# Side-chain changes in a nanobody against a DUF5678 protein

The target is a DUF5678 domain-containing protein from Paenibacillaceae: MDGDLILMKQFKVFIEHEDTWHSFGTFQADNSEMALELARSSKRELIDQYSFTEEELPFINMEVEELPS

The binder is a nanobody, and it starts as: QVQLVESGGGLVQPGGSLRLSCVASGFSISDNPQVLMGWFRQAPGKEREGLSLIFGGESGLTSYSDSVKGRFTISRDNAKNTVYLQMNSLKPEDTAVYYCVAAFVRIFGRTDYWGQGTQVTVSS

Backbone model:
Amino acid sequence: MDGDLILMKQFKVFIEHEDTWHSFGTFQADNSEMALELARSSKRELIDQYSFTEEELPFINMEVEELPS
Amino acid sequence: QVQLVESGGGLVQPGGSLRLSCVASGFSISDNPQVLMGWFRQAPGKEREGLSLIFGGESGLTSYSDSVKGRFTISRDNAKNTVYLQMNSLKPEDTAVYYCVAAFVRIFGRTDYWGQGTQVTVSS
């Protein structure tokens, strides 16, 4: 059923933009590495919300915090 | 319409090997970097258990539950739009129905699609 199995953990991802850290979003994933990959794959949100250029996307500094279950 | 079809289940002796396949249709695994493909199982009287995940798109990132790490390997073939689970050193406790899952993960939630399952029985 929806959302209940291997992907039960939630991760809050932060991004650095203009020397300031911002909460980007919360991703359901198995581990922090997967959560970060999901965040990096959210290119439209990164461009639209923070005006990153496509050339900047690979270089965005990101941090992740696992949220309590 | 997203569909997932598992195959490759059957009866195998303890210590044996089996390879499950999951053919996806309605979307392209390699074109969807926000999809996680994976394998779950459920044995009679037990809760459904997640086993392994593999990323869509260009990433090859995988994860495994502790119960199968070192014995099971997830992989995919982009040309066939298919995900595999190689199961080695099988034990009677691996007996279960095995399901393929496609999880489309968004910033606020997830939509899961499930196959119908394939039975694996490990028994002498």
């Amino acid at each position: 059923m929806d959302g209940d199995l291997i992907l039960m953990k939630q991760f809050k991802v932060f991004i650095e933009h203009e020397d300031t850290w911002h909460s980007f979003g919360t991703f359901q994933a198995d581990n922090s590495e997967m959560a970060l990959e999901l965040a990096r794959s959210s290119k439209r949100e990164l461009i639209d919300q923070y005006s990153f250029t496509e050339e900047e996307l690979p270089f965005i500094n990101m941090e992740v915090e696992e949220l309590p279950s | 319409q997203v569909q997932l079809v598992e195959s490759g289940g059957g009866l195998v002796q303890p210590g044996g090997s089996l390879r499950l396949s999951c053919v996806a249709s309605g979307f392209s695994i390699s074109d969807n970097p926000q999809v996680l493909m994976g394998w779950f199982r459920q044995a009679p009287g037990k809760e459904r258990e997640g086993l392994s995940l593999i990323f869509g798109g260009e990433s090859g990132l995988t994860s495994y539950s502790d119960s199968v790490k070192g014995r099971f390997t997830i992989s995919r073939d982009n040309a066939k739009n298919t995900v595999y689970l190689q199961m080695n050193s099988l034990k009677p406790e691996d007996t279960a129905v095995y399901y393929c899952v496609a999880a489309f993960v968004r910033i606020f939630g997830r939509t899961d699609y499930w196959g119908q399952g394939t039975q694996v029985t490990v028994s002498s």

The site on the target has a helical part (E33, M34, E37, L38, S41 and E45), a strand running from F24 to A29, and loop residues that include D4, L5, I6, M8, D30 and S42. Numbering is sequential along each chain and follows no antibody scheme.

Every structure and outcome here is computed, and none has been checked by experiment. Each mutant is compared with the parent sequence, meaning the best design so far.

## I107P

Is the target predicted to be bound less tightly after I107P? No, about equally tightly. Proline restricts the backbone of the binder's CDR3 loop, but the nanobody cannot be placed reliably on the target with either residue, so there are no contacts to compare. I107 stays.

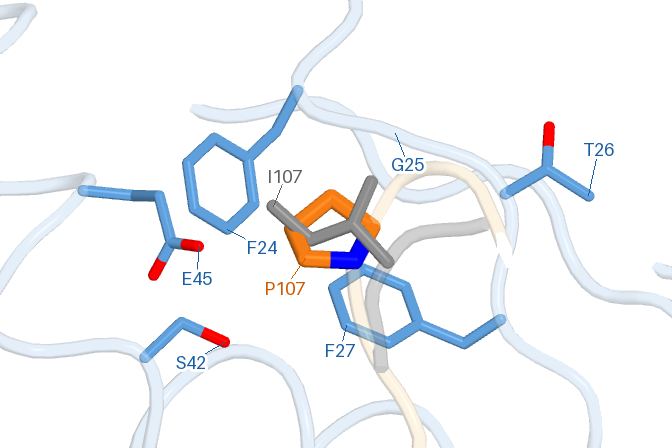
I107P near target F24 to F27, with the old side chain in gray, the new one in orange and target residues in blue. The close-ups each come from a single predicted structure, whose polar contacts are dashed; some don't hold up in repeat predictions, and the text doesn't count them.

## F55L

Is the F55L mutant expected to bind more tightly than the parent sequence? Yes, far more tightly. The nanobody now settles into a defined position, with L55 of CDR2 against E37 and L38 of the target helix. Leucine is still hydrophobic but smaller, and may fit where a rigid ring cannot. F55L is carried forward.

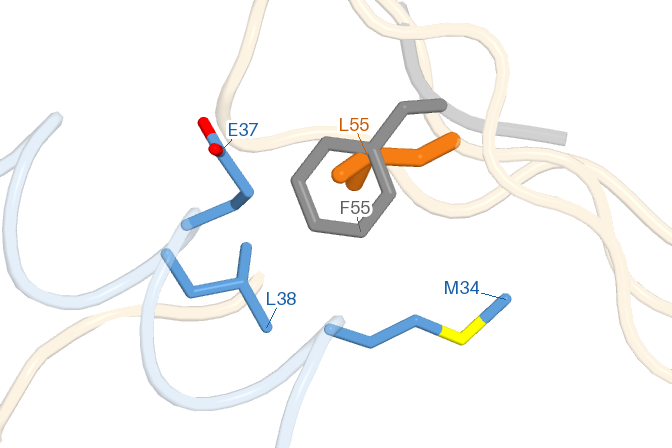
F55L beside target M34, E37 and L38.

## V105K

Does V105K make this nanobody a better predicted binder? No, a far worse one. V105 in CDR3 rests on target L38, whereas the lysine mutant has no dependable placement. A long, charged side chain probably suits this hydrophobic contact poorly, and valine is kept.

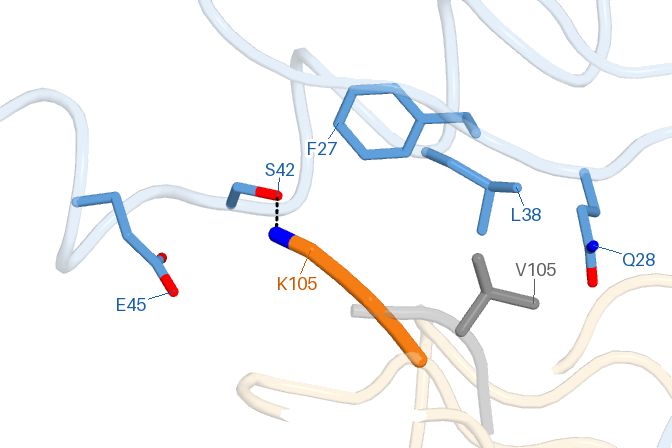
V105K with target F27, Q28, L38, S42 and E45.

## L53W

Should L53W be avoided? Not necessarily; it is predicted to be neutral. L53 in CDR2 touches target I6 and L7, while tryptophan reaches I6, M8 and D30. Elsewhere the binder gains contacts with target M1 and I6 and gives up others with L7. The trade appears to balance, and L53 remains.

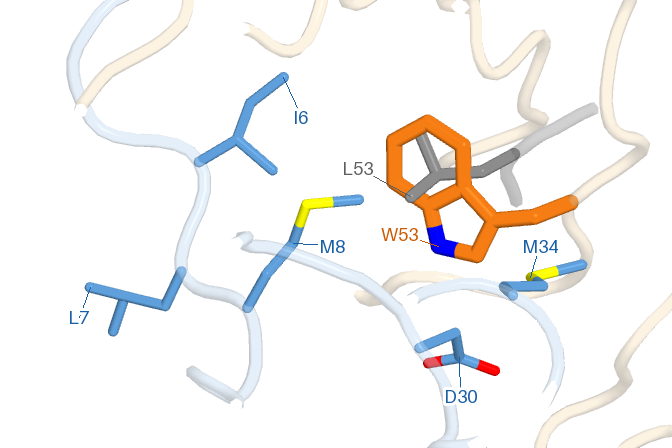
L53W among target I6, L7, M8, D30 and M34.

## L36N

Is the target expected to be held less tightly after L36N? Yes, far less tightly. L36 in CDR1 lies against target M34, and with asparagine the binding arrangement becomes uncertain. A polar amide is probably a poor partner for the nonpolar methionine. The change is dropped.

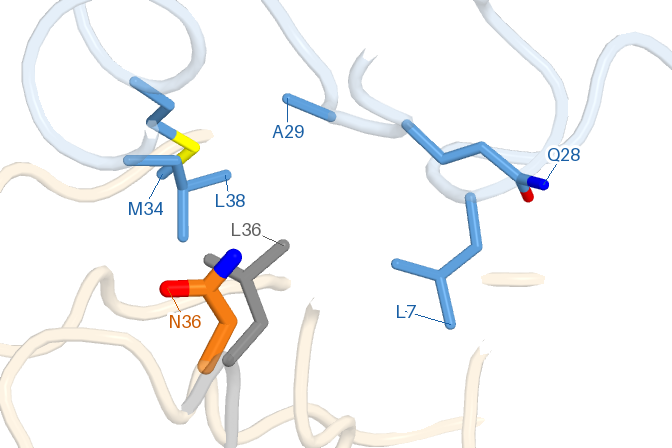
L36N, overlaid on the parent complex, near target A29, M34 and L38.

## L36F

Is the L36F mutant predicted to bind more tightly than the parent sequence? No, about as tightly. Phenylalanine keeps the contact with target M34 and adds A29 and L38, but binder L55 loses target L38 and binder F40 loses target L7. The position seems to accept either hydrophobic residue, and leucine stays.

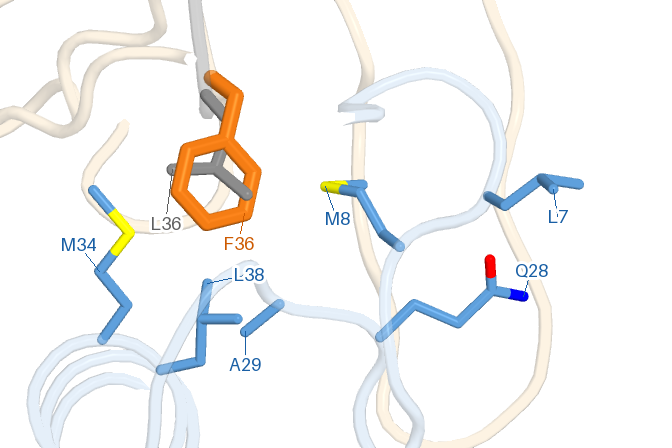
L36F with target L7, A29, M34 and L38.

## L36N, L53D and R110Y

Do L36N, L53D and R110Y together make a better predicted binder? No, a worse one. The nanobody shifts, and N36 only grazes target D30 and M34. D53 gives up leucine's contacts with target I6 and L7 and puts a negative charge near target D30. In CDR3, Y110 trades arginine's hydrogen bonds to target Q28 and the L7 backbone for one to the G3 backbone.

Lost packing and charge repulsion may outweigh a new salt bridge from binder R48 to target D4, though the blame cannot be divided. None of these changes is kept.

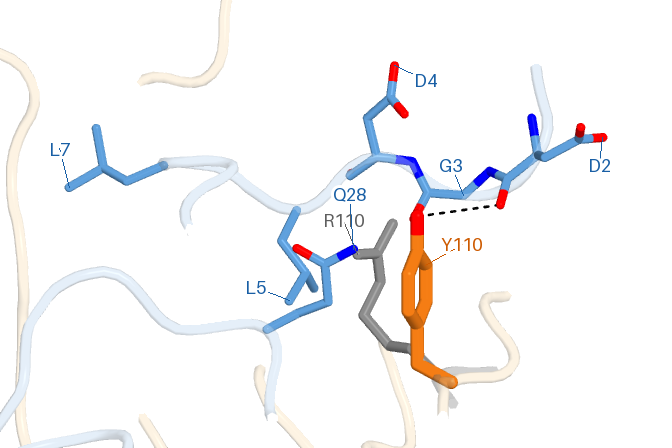
R110Y beside target G3, D4, L5, L7 and Q28.

## S59H, V105W and I107Y

Should the combination of S59H, V105W and I107Y be avoided? Yes, predicted binding drops sharply. In the parent sequence, S59 of CDR2 brushes target E37, V105 meets target L38, and I107 lies on target F24, G25 and F27. The mutant cannot be positioned with confidence. Its larger rings may crowd the interface, but no single change is isolated, and all are discarded.

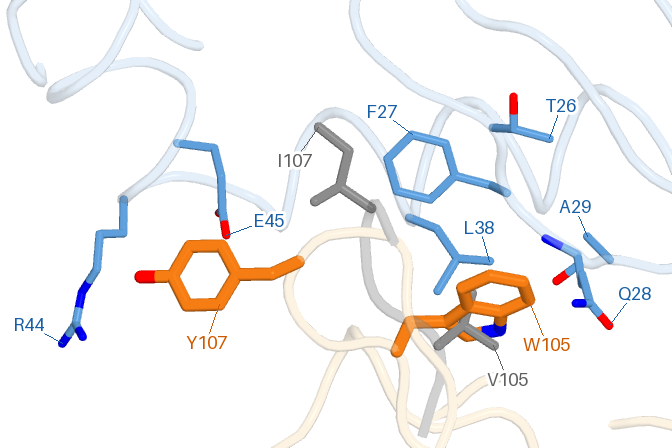
I107Y and V105W, overlaid on the parent complex, near target T26 to A29, L38 and E45.

## F108N

Is the target predicted to be bound less tightly after F108N? No, far more tightly. F108 in CDR3 has no consistent partner, whereas N108 hydrogen-bonds with target T26, including a bond between the two backbones. A strand's edge offers polar groups that a short amide can match, which likely explains the gain. Binder L36 also reaches target A29, while some contacts with target I6 and L7 disappear. F108N joins the parent sequence.

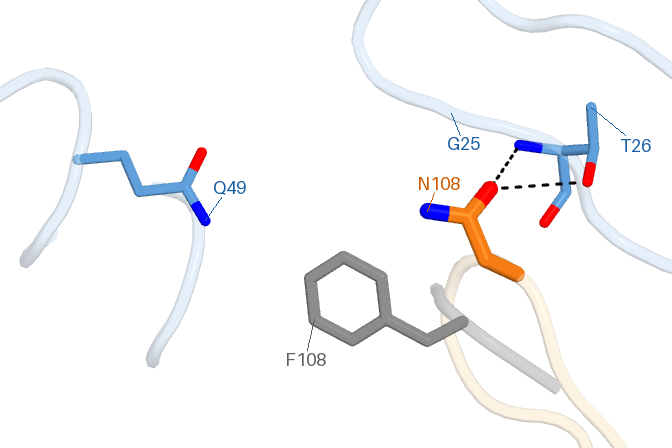
F108N next to target G25, T26 and Q49.

## G56L, S59Q and A103F

Is the mutant with G56L, S59Q and A103F expected to bind more tightly than the parent sequence? Yes, more tightly. S59 leans on target E37, and the longer glutamine hydrogen-bonds to it. F103 in CDR3 reaches target M8, where alanine had no stable contact. Position 56 in CDR2 has no lasting partner before or after.

Binder Q34 also gains contacts with target L38 and S41, while binder P33 leaves S41. No change can take sole credit, and all three are carried forward.

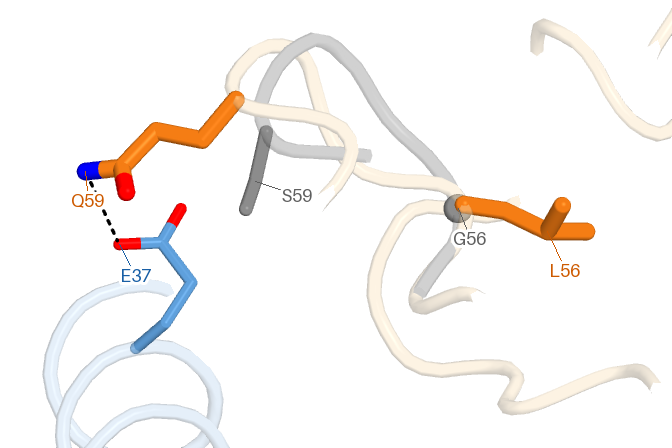
S59Q and G56L shown with target E37.

## V105Q

Does V105Q make a better binder in the prediction? No, a far worse one. Valine sits against target F27 and L38, while glutamine turns to Q28 and bonds to its backbone. Binder Q34 and Q59 lose hydrogen bonds to the target helix as well. As with lysine, a polar group seems unable to replace compact hydrophobic packing, so V105 stays.

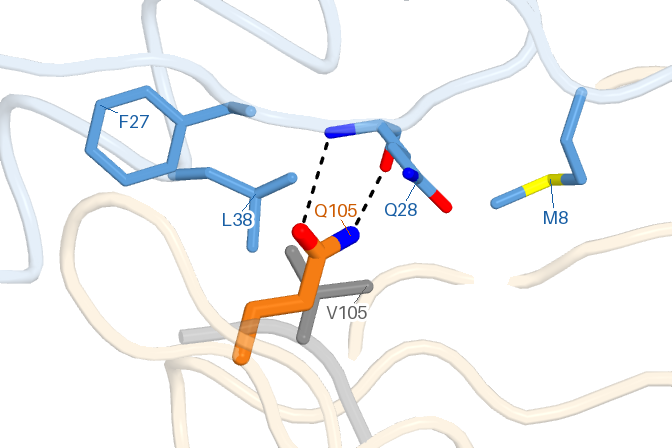
V105Q among target M8, F27, Q28 and L38.

## N108F

Should N108F be avoided? Yes, predicted binding falls steeply. The restored phenylalanine lies on target G25 and T26 but makes none of asparagine's hydrogen bonds. Binder I107 picks up a backbone bond to T26, which apparently does not compensate. N108 is retained.

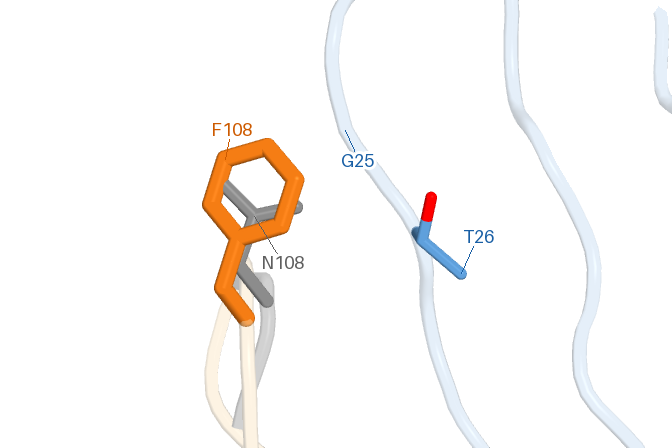
N108F beside target G25 and T26.

## Q34F

Is the target expected to be bound less tightly after Q34F? Yes, far less tightly. Q34 in CDR1 fits against target L38 and S41 and hydrogen-bonds to S42 and the L38 backbone. Phenylalanine only skims L38. The end of this helix seems to call for a polar partner, and glutamine is kept.

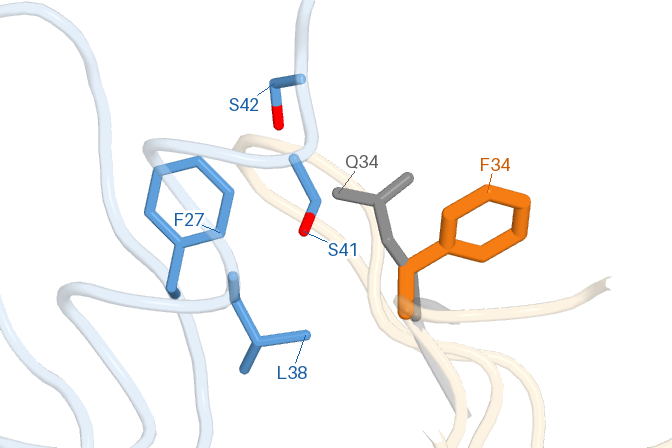
Q34F with target F27, L38, S41 and S42.

## Q59Y, I107H and N108S

Is the mutant with Q59Y, I107H and N108S predicted to bind more tightly than the parent sequence? No, far less tightly. Y59 touches target E37 without glutamine's hydrogen bond. H107 loses target F24 but gains E45 and a backbone bond to T26, which S108 hardly reaches. Losing asparagine's bonds is a plausible cause, though the other changes may contribute. The set is dropped.

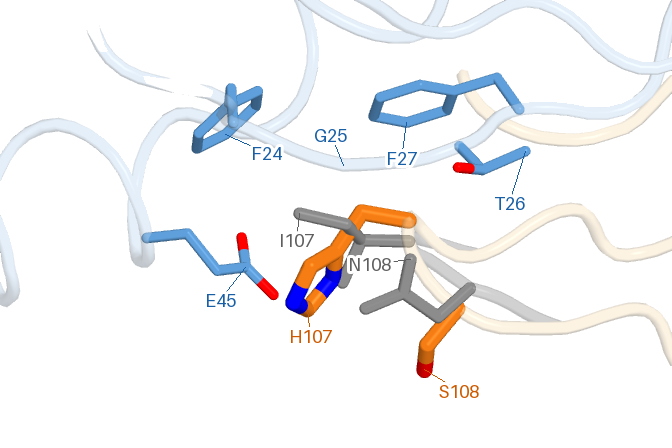
I107H and N108S near target F24 to F27 and E45.

## Q59K

Does Q59K make this a better predicted binder? No, it is about the same. Lysine replaces the hydrogen bond to target E37 with a salt bridge and some packing. Either long polar side chain seems to serve this acidic residue, and Q59 remains.

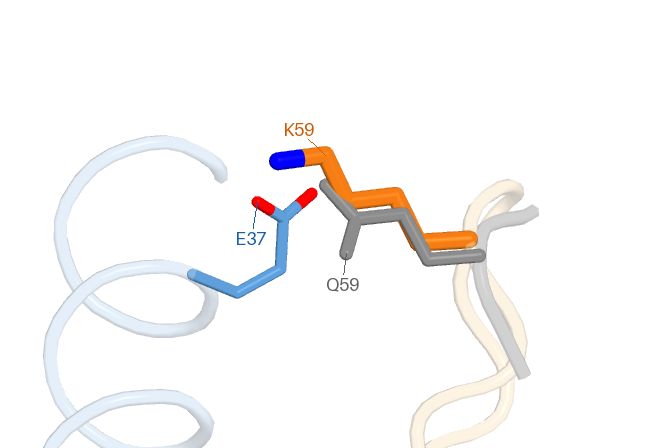
Q59K beside target E37.

## N108Y

Should N108Y be avoided? Yes, modelled binding drops a long way. Tyrosine rests on target G25, and the hydrogen bonds to T26 are gone. Its hydroxyl sits at the far end of a ring, probably too distant to stand in for the amide. Asparagine stays.

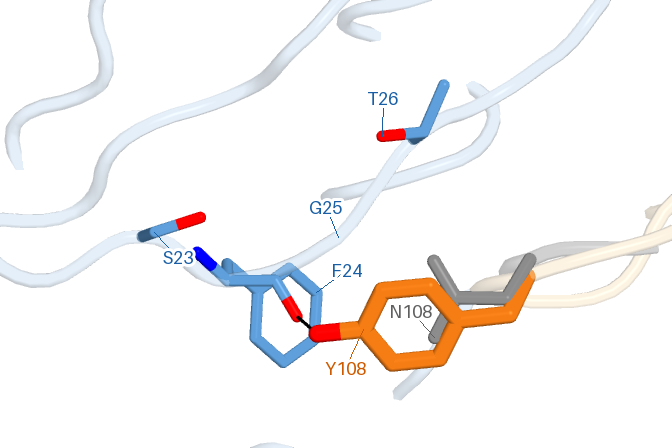
N108Y along target S23, F24, G25 and T26.

## L53S, L61F and I107L

Is the target predicted to be held less tightly after L53S, L61F and I107L? Yes, less tightly. S53 exchanges packing on target I6 for a hydrogen bond to D30. F61 in CDR2 covers target E33, M34 and E37, as leucine did, and L107 keeps isoleucine's strand contacts while adding target E45.

Elsewhere the binder gains contacts with target L7, but L36 loses target M8 and A29, and Q59 loses its bond to target E37. These losses may account for the result, though they cannot be traced to one change. The parent sequence stands.

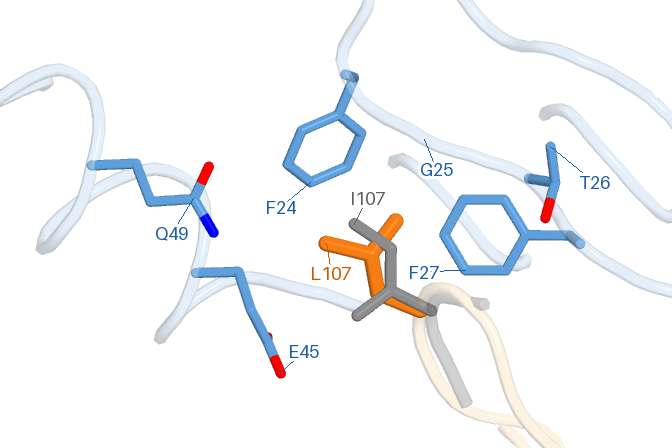
I107L with target F24 to F27, E45 and Q49.

## L53I

Is the L53I mutant expected to bind more tightly than the parent sequence? No, about as tightly. Isoleucine keeps target I6 and adds M34, while binder E49 and G50 gain contacts with target L5 and I6, respectively. The contacts do not explain why these additions bring no benefit. L53 is kept.

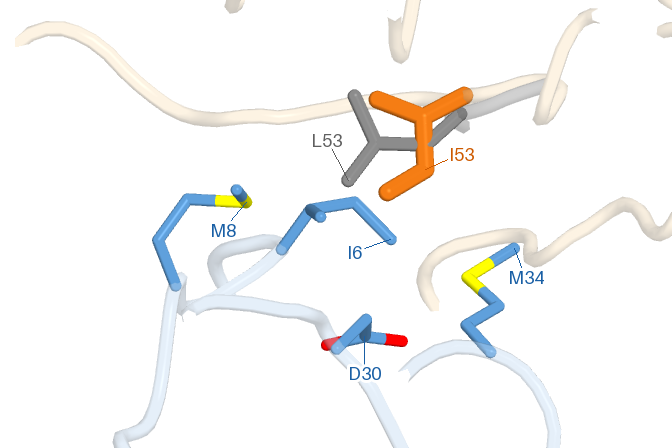
L53I among target I6, M8, D30 and M34.

## N108Q

Does N108Q make a better predicted binder? No, a worse one. Glutamine carries the same amide one carbon farther out, yet it only brushes target T26, and binder I107 makes the backbone bond instead. Reach appears to matter along with chemistry, and N108 remains.

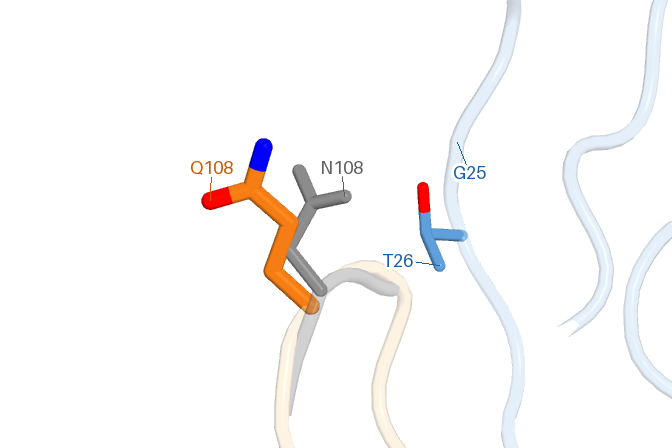
N108Q next to target G25 and T26.

## The resulting design

The best design overall carries F55L, G56L, S59Q, A103F and F108N: QVQLVESGGGLVQPGGSLRLSCVASGFSISDNPQVLMGWFRQAPGKEREGLSLILLGEQGLTSYSDSVKGRFTISRDNAKNTVYLQMNSLKPEDTAVYYCVAFFVRINGRTDYWGQGTQVTVSS

Its interface is modelled with confidence, and it is predicted to bind far better than the starting nanobody.

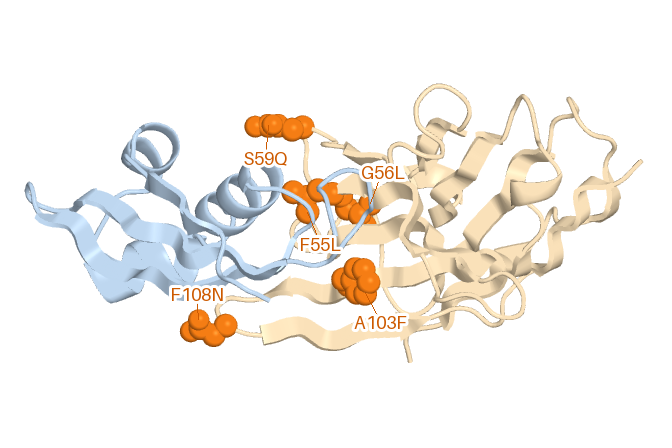
The whole complex, with the target in pale blue, the binder in pale orange and side chains that differ from the start as orange spheres.

## What this target wants from a binder

Along the target strand, the predictions favor asparagine at binder position 108, hydrogen-bonded to T26. Aromatic rings do much worse there, and even glutamine falls short. On either side, binder I107 covers target F24, G25 and F27, and binder R110 bonds to target Q28.

Against the helix and its neighbors, they favor hydrophobic side chains of suitable size: valine at 105 on target F27 and L38, leucine over phenylalanine at 55, and either of those two at 36 on target M34. Binder L61 and F103 extend this packing, though neither is tested alone. Polar partners complete the interface, with glutamine at 34 for the helix end and glutamine or lysine at 59 for target E37. Position 53 tolerates leucine, isoleucine or tryptophan.

The predictions argue against putting polar or charged residues into the hydrophobic contacts at binder positions 36 and 105, and against replacing the hydrogen-bonding amides at 34 and 108 with rings.